# A minibinder against a bacterial ester cyclase

Our target was a bacterial ester cyclase: MSLVEQNKAILNRYMTAVNNHTVMDVLDLFADNFTDSSAPPGMPSGKEGFLAAHQVLETAFPDVRFTIDKVIAEGDKIGVVATGSGTNAGPFFGIPATGKTVTWWGVRLLRIENGKIAEAWGVFDQMGILQQMGVIPP

We began with this minibinder: SILEKAMRLVKNFTALEIAEIEKAASGLSPEKYEEYMDFLDEKLDENGDYVPVEEVLEKIESLLQ

A model of the two together, with the target as the first chain:
């Protein structure tokens, strides 16, 4: 199996766990020194903060799902463009549940080292989420 | 406004703390969520005095009863 094929298999296992809300169950995918290079201020950059970021979305959108729109792989990097969606049935940064269905897009880049996810970058359309929740204007 | 209430939470807790708090708060009914928000307004009034996460979690737990 080529390095690219191996790394895509790691991505698929991670994304399956993301969509099943079971990332806690696949911690073996992550390097001991894993870092989230896009962690927001006040979020630890290791696995604990990365799991908490997933929990934030799962709390706000208990039915959250991501559709993979694009995947590119080259060397030790895997890039994903994905669309997230969910029903706002929980709080989101202090804002109470609105009951609204929300759709957003985002990008995730993973660096794989020794068969483990060693580093992550990511961004998603947080402004779009807030606009659809009705708390800021379009 | 709701944005002003959200800003109080963001200004006083780390992102990790907020994730923990909101996991706990997700079980609150809308009525109890409003009581929780009133508690935050009272505790985080003006000068942004420190409130430990444990105190917030205890309040949420009491509201879940």
């Amino acid at each position: 199996m080529s390095l690219v094929e191996q790394n895509k298999a790691i991505l698929n296992r991670y994304m399956t766990a993301v969509n099943n809300h079971t990332v806690m169950d696949v911690l073996d995918l992550f390097a001991d020194n894993f870092t989230d290079s896009s962690a927001p201020p006040g979020m630890p950059s290791g696995k604990e903060g990365f799991l908490a970021a997933h929990q934030v979305l799962e709390t706000a959108f208990p039915d959250v799902r991501f559709t993979i729109d694009k995947v590119i792989a080259e060397g030790d990097k895997i890039g994903v463009v994905a669309t997230g969606s969910g029903t706002n049935a929980g709080p989101f940064f202090g804002i109470p549940a609105t009951g609204k269905t929300v759709t957003w897009w985002g990008v995730r880049l993973l660096r794989i080292e020794n068969g483990k996810i060693a580093e992550a970058w990511g961004v998603f359309d947080q402004m779009g989420i807030l606009q659809q929740m009705g708390v800021i204007p379009p | 406004s709701i944005l002003e209430k959200a800003m109080r939470l963001v200004k006083n807790f780390t992102a990790l703390e907020i994730a923990e708090i909101e996991k706990a708060a997700s079980g609150l009914s809308p009525e109890k969520y409003e009581e929780y928000m009133d508690f935050l307004d009272e505790k985080l009034d003006e000068n942004g005095d420190y409130v430990p996460v444990e105190e917030v979690l205890e309040k949420i737990e009491s509201l879940l009863q």

Every structure and binding outcome here was computed, not measured.

## Helices 2 and 3

The first variant put proline in place of Ala15 and histidine in place of Ser26, both in the binder's second helix. Ala15 had rested against target Met43, while Ser26 had grazed target Thr59 and Pro91. Predicted affinity was essentially unchanged. The proline touched target Gly42 and Met43 and the histidine met Pro91, apparently to little benefit. The starting design remained our template, the one on which further mutations were made.

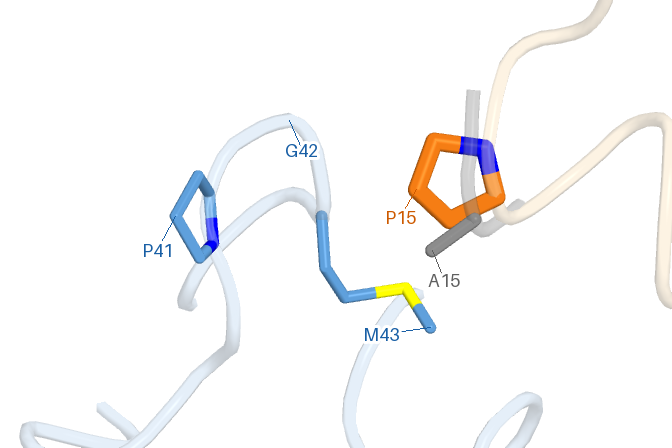
Proline in place of Ala15 near target Pro41, Gly42 and Met43, with the old side chain gray, the new one orange and target residues blue. In every panel, a dashed line is a polar contact in that particular model; some don't hold up in repeat predictions, and the text doesn't count them.

In helix 3 came proline in place of Tyr33. The tyrosine had lain against target Pro91 and Pro96 and hydrogen-bonded to the backbone of Gly94. This variant ranked far lower, and no reliable bound structure emerged. Proline offers neither the ring nor the hydroxyl, and it may also have disturbed the helix.

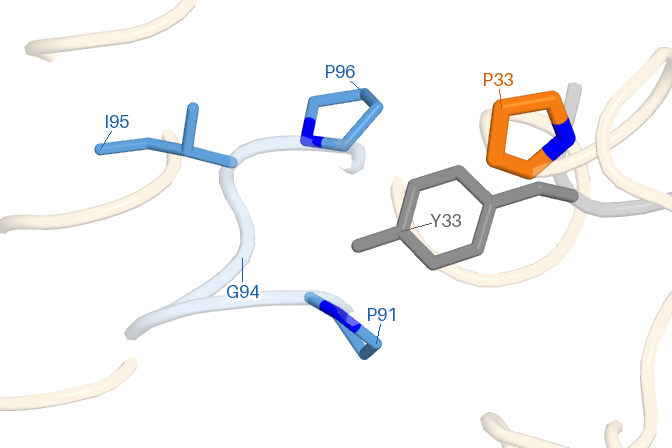
Proline in place of Tyr33, with target Pro91, Gly94 and Pro96.

Next was proline in place of Leu16, which had touched target Met43, Pro44 and Glu48 from the start of helix 2. Predicted affinity increased, and this became the template. Pro16 sat against Gly49 and Ala52 in a target helix. Binder Ala6 and Leu9 gained contact with target Phe93, although some contacts were lost, including a hydrogen bond to target Gln55. Proline is well tolerated in a helix's first turn, and its compact ring may have let the binder settle differently.

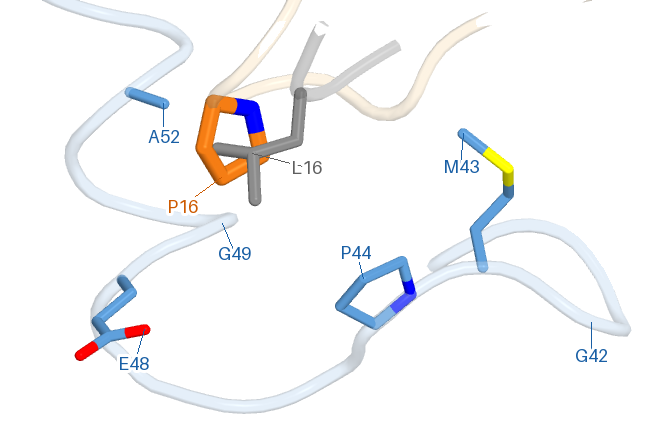
Proline in place of Leu16, with target Met43, Pro44, Gly49 and Ala52.

The following variant combined isoleucine in place of Val10, leucine in place of Pro16, asparagine in place of Glu22 and alanine in place of Ser26. Val10 had touched target Phe93, Pro16 the target helix, and Ser26 target Pro91. Glu22 had stretched along target Pro91, Phe92 and Phe93, hydrogen-bonding to the backbone of Phe93 and Gly94. The combination was computed to be highly unfavorable, with no dependable binding mode. Losing the glutamate's reach and charge was one plausible cause, but the earlier proline mutation had also been undone.

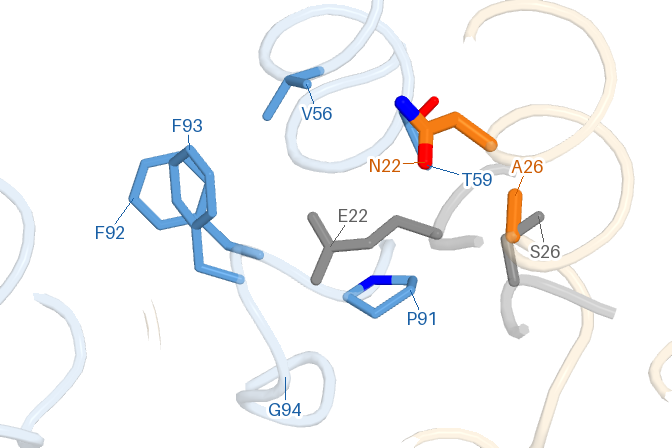
Asparagine in place of Glu22 and alanine in place of Ser26, with target Thr59 and Pro91 through Gly94.

Another set brought serine in place of Leu3, tyrosine in place of Pro16, threonine in place of Ser26 and histidine in place of Tyr33. Leu3 had brushed target Leu130, Val135 and Ile136; Pro16 had faced the target helix, and the other two the loop around target Pro91. The result was a much poorer predicted binder that could not be placed with confidence. Crowding at position 16 or loss of Tyr33 could each have contributed.

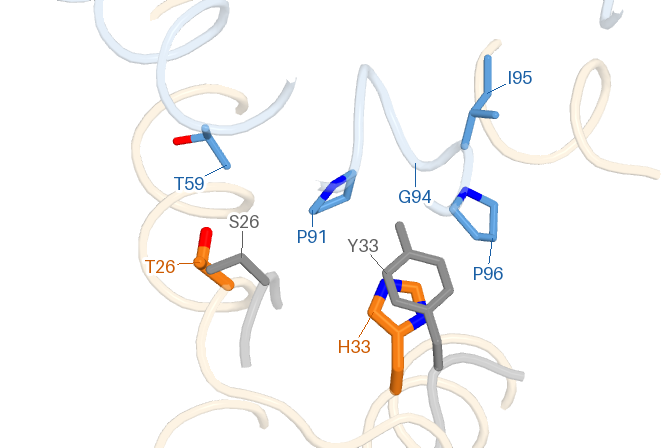
Histidine in place of Tyr33 and threonine in place of Ser26, with target Thr59, Pro91, Gly94 and Pro96.

## The turn into helix 2

In the binder's first loop came asparagine in place of Thr14, a neighbor of target Pro44. The ranking held about level, and the template kept threonine. Asparagine made the same contact, suggesting that either small polar side chain could serve.

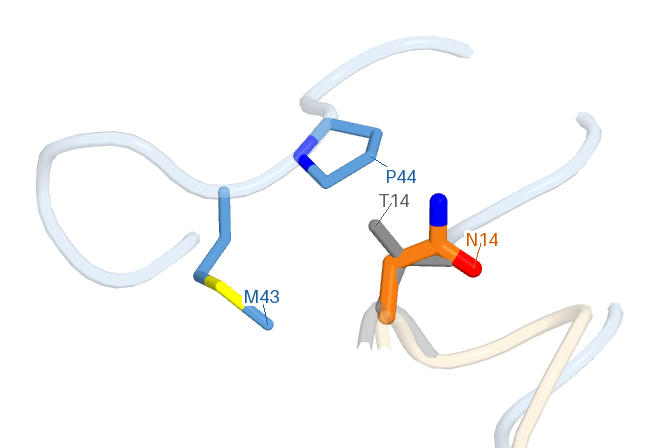
Asparagine in place of Thr14, with target Met43 and Pro44.

On either side of that loop came glutamate in place of Lys11 and isoleucine in place of Ala15. Lys11 had made no lasting target contact, and Ala15 had only skimmed target Met43, Gly49, Ala52 and Val56. The pair ranked higher, and both mutations entered the template. Ile15 reached target Ala52, Ala53 and Phe93, while Glu11 stayed off the interface. The larger hydrophobic side chain probably filled space between the target's helix and loop, although neither mutation was tested alone.

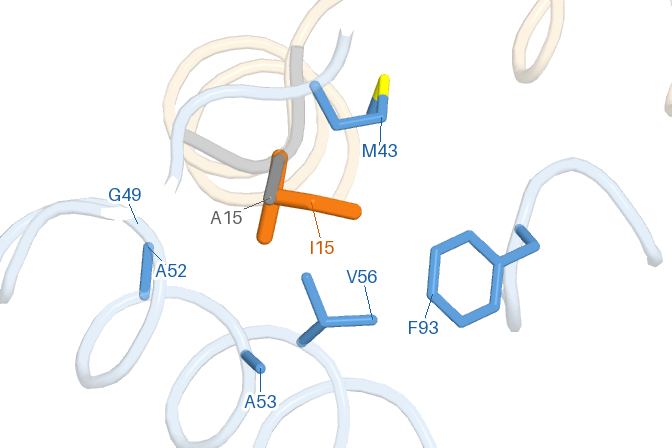
Isoleucine in place of Ala15, with target Met43, Ala52, Ala53 and Phe93.

## Along the target loop from Pro91 to Pro96

Then came tryptophan in place of Tyr33, the binder residue bridging target Pro91 and Pro96 and bonding to Gly94. Predicted affinity decreased. Tryptophan touched all three residues but made no hydrogen bond to the Gly94 backbone. An aromatic ring thus seemed to do only part of the job, with tyrosine's hydroxyl likely supplying the rest.

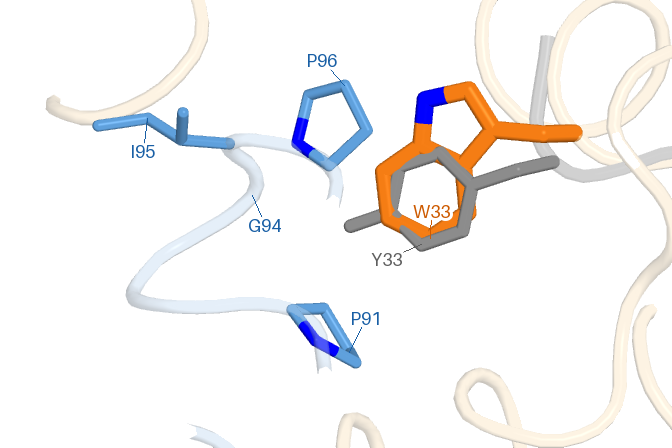
Tryptophan in place of Tyr33, with target Pro91, Gly94 and Pro96.

The next variant carried histidine in place of Leu9, methionine in place of both Ile18 and Ala19, and aspartate in place of Glu22. Leu9 and Ile18 had touched target Phe93, Ala19 had grazed the target helix, and Glu22 had bonded to the loop backbone. It ranked lower. Asp22 kept those hydrogen bonds but lost target Phe92, and His9 had no stable partner. Met18 still met target Phe93, and Met19 reached Met43, Ala52 and Val56. Thinner packing on the loop may have outweighed those additions.

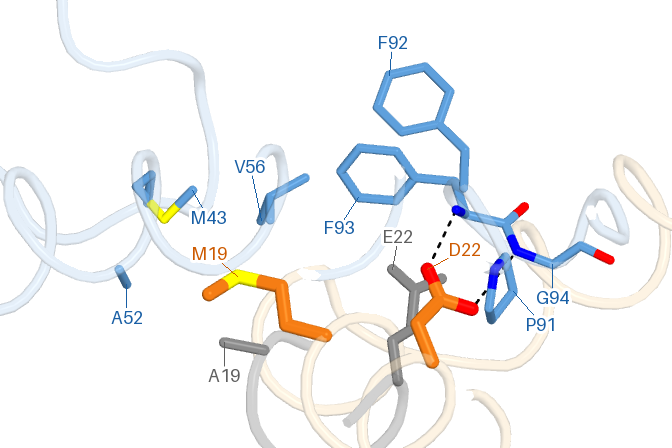
Aspartate in place of Glu22 and methionine in place of Ala19, with target Met43, Ala52, Val56 and Pro91 through Gly94.

Aspartate in place of Glu22 appeared again, now with alanine in place of Met7, leucine in place of Glu11 and arginine in place of Tyr33. Of the old residues, only Glu22 and Tyr33 had steadily engaged the target, both at its loop. Predicted affinity decreased sharply. Positions 7 and 11 stayed out of contact, Asp22 again lost target Phe92, and Arg33 retained only target Pro96, without the hydrogen bond. Weakening both holds on the loop together probably explained the drop.

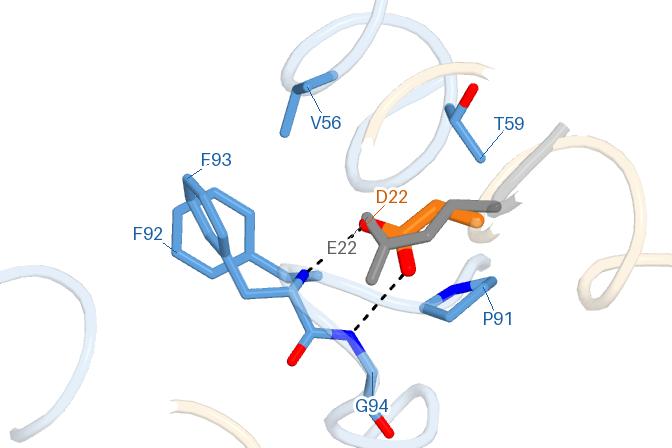
Aspartate in place of Glu22, with target Pro91, Phe92, Phe93 and Gly94.

We then had valine in place of Ile2, proline in place of Ala25, glycine in place of Ser26 and valine in place of Tyr33. Ile2 had touched target Pro96, Ala25 and Ser26 had lain by Pro91, and Tyr33 had spanned both prolines. This set ranked far lower and gave no trustworthy complex. Valine could not supply tyrosine's hydrogen bond, and adjacent proline and glycine may have destabilized helix 2.

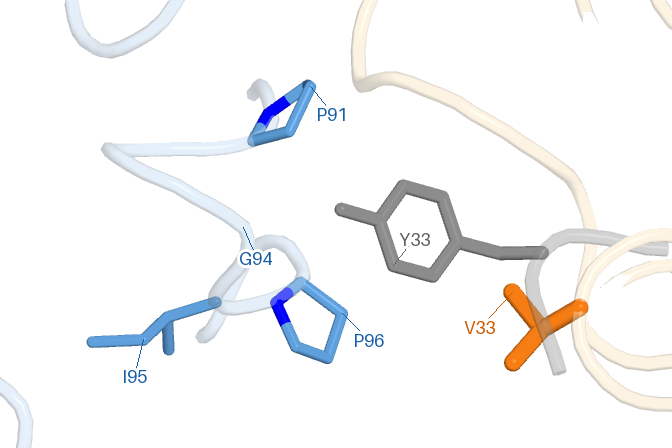
Valine in place of Tyr33, overlaid on the template's pose, with target Pro91, Gly94 and Pro96.

A single mutation followed, serine in place of Glu22, whose side chain had run along target Pro91 to Phe93 and bonded to the loop backbone. It was computed to be strongly unfavorable, leaving the binder's placement uncertain. This isolated the importance of position 22. A carboxylate is well suited to accepting hydrogen bonds from backbone NH groups, and the short, neutral serine presumably could not stand in for it.

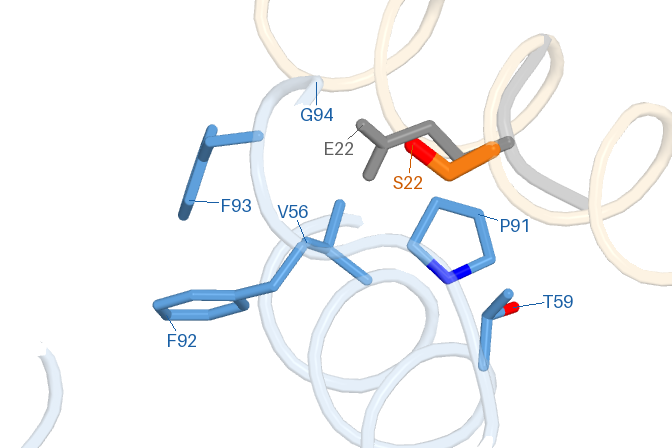
Serine in place of Glu22, overlaid on the template's pose, with target Pro91 through Gly94.

What about valine in place of Ile18 together with tyrosine in place of Glu22? Both old residues had pressed against target Phe93. The variant was a far poorer predicted binder, without a convincing docked arrangement. Tyrosine was probably a bad fit for the carboxylate's site, and the smaller valine may have covered less of the target's ring.

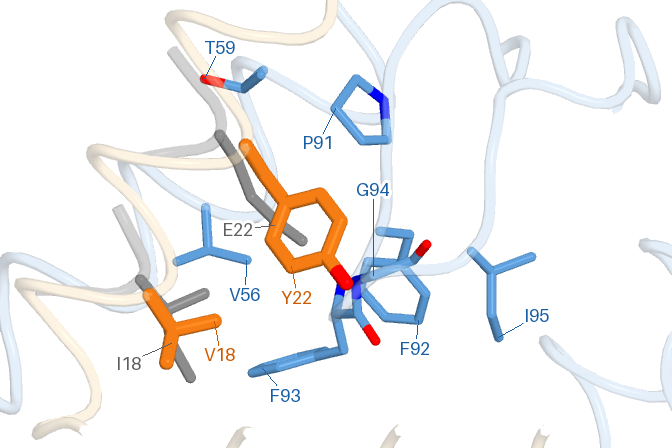
Tyrosine in place of Glu22 and valine in place of Ile18, overlaid on the template's pose, with target Val56 and Pro91 through Ile95.

Another variant placed leucine in place of each of Ile2, Thr14 and Ile15, and arginine in place of Glu22. Ile2 had contacted target Pro96, Thr14 target Pro44, Ile15 the target helix and Phe93, and Glu22 the loop backbone. Predicted affinity decreased steeply, and no bound geometry could be trusted. Arginine donates hydrogen bonds where glutamate accepts them, a likely mismatch, though the leucines may have shared the blame.

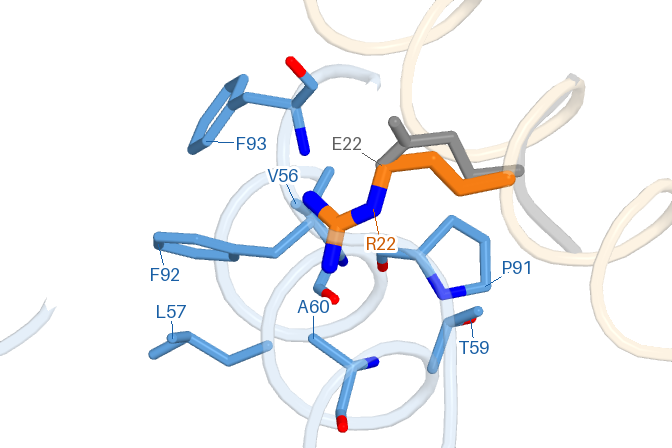
Arginine in place of Glu22, overlaid on the template's pose, with target Val56, Thr59 and Pro91 through Phe93.

## The target helix and the surroundings of Phe93

In helix 2 came leucine in place of Ala19, which had made only glancing contact with target Ala52, Gln55 and Val56. The variant ranked far lower. Leu19 lay against target Gln55 and Val56, but binder Pro16 lost its contacts with target Gly49 and Ala52. The added bulk may have propped the two helices apart.

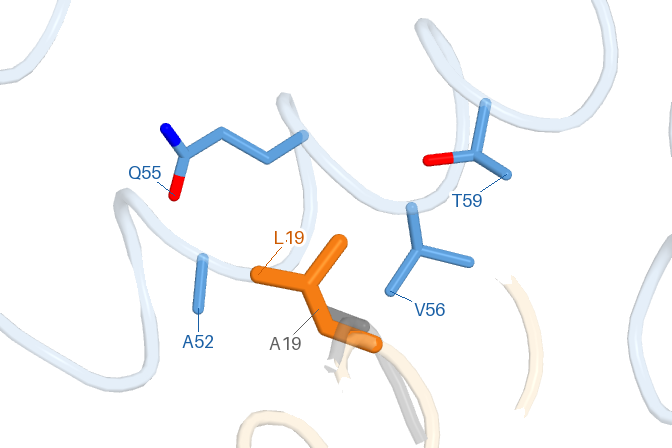
Leucine in place of Ala19, with target Ala52, Gln55, Val56 and Thr59.

The next combination was phenylalanine in place of Leu9, threonine in place of Val10, alanine in place of Ser26 and glycine in place of Asp49. Leu9 and Val10, in helix 1, had touched target Phe93, and Ser26 target Pro91; Asp49, in a binder loop, had no steady target partner. The set was computed to be favorable and became the template. Phe9 contacted target Gly94 as well as Phe93, Thr10 kept Phe93, Ala26 only brushed the target, and binder Gly49 stayed clear of it. Broader aromatic packing on the loop may have helped, but no single mutation could be credited.

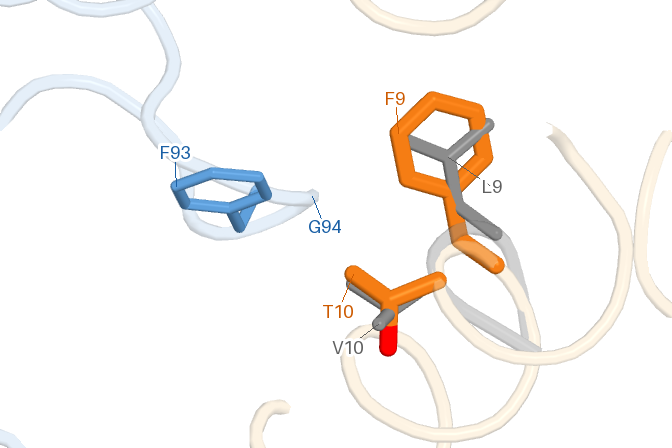
Phenylalanine in place of Leu9 and threonine in place of Val10, with target Phe93 and Gly94.

Then came valine in place of Ala6 and asparagine in place of Ile18. Ala6 had sat against target Gly94 and Ile95, and Ile18 against Phe93. Predicted affinity decreased greatly. Val6 touched target Phe93 and Ile95, Asn18 traded Phe93 for target Val56, and binder Thr10 lost Phe93 too. A polar amide probably suited this hydrophobic cluster poorly, though valine's extra bulk could also have shifted helix 1.

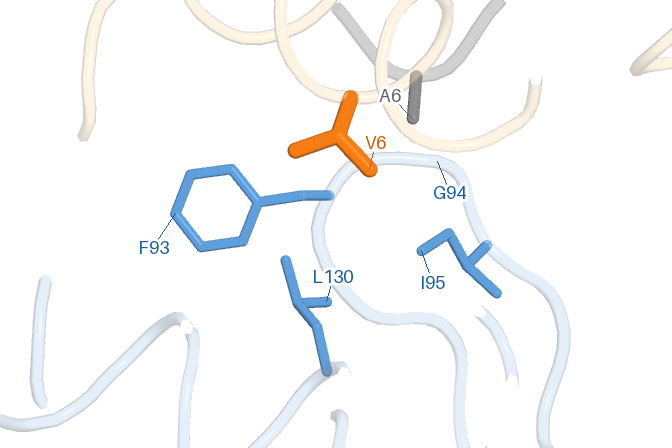
Valine in place of Ala6, with target Phe93, Gly94, Ile95 and Leu130.

## The whole interface

The best design carried Phe9, Thr10, Glu11, Ile15, Pro16, Ala26 and Gly49. It ranked far higher than the start, with a confidently predicted interface.

Its sequence was: SILEKAMRFTENFTIPEIAEIEKAAAGLSPEKYEEYMDFLDEKLDENGGYVPVEEVLEKIESLLQ

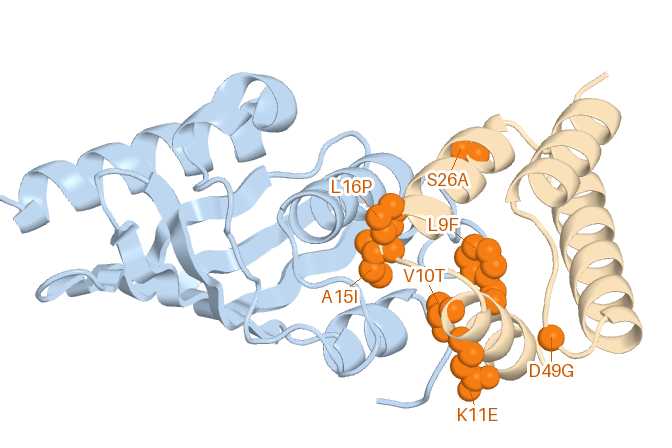
The final complex, with the target pale blue, the binder pale orange and side chains that differ from the start as orange spheres.

So what did this target want? Above all, the predictions favored a binder that held the target loop from Pro91 to Pro96 through both packing and backbone hydrogen bonds. That meant glutamate at binder position 22, bonding to target Phe93 and Gly94, and tyrosine at 33, spanning the two prolines and bonding to Gly94. Every variant that replaced either ranked lower.

They also favored a largely hydrophobic cradle for target Phe93, built from binder Phe9, Thr10, Ile15 and Ile18, although that evidence came from combined mutations. Against the target helix, they preferred compact residues, proline at 16 and alanine at 19, while position 14 accepted threonine or asparagine. The changes to avoid, by these predictions, were shortening or removing the carboxylate side chain at 22, losing the tyrosine at 33, adding bulk at 19 and, less certainly, making position 18 polar.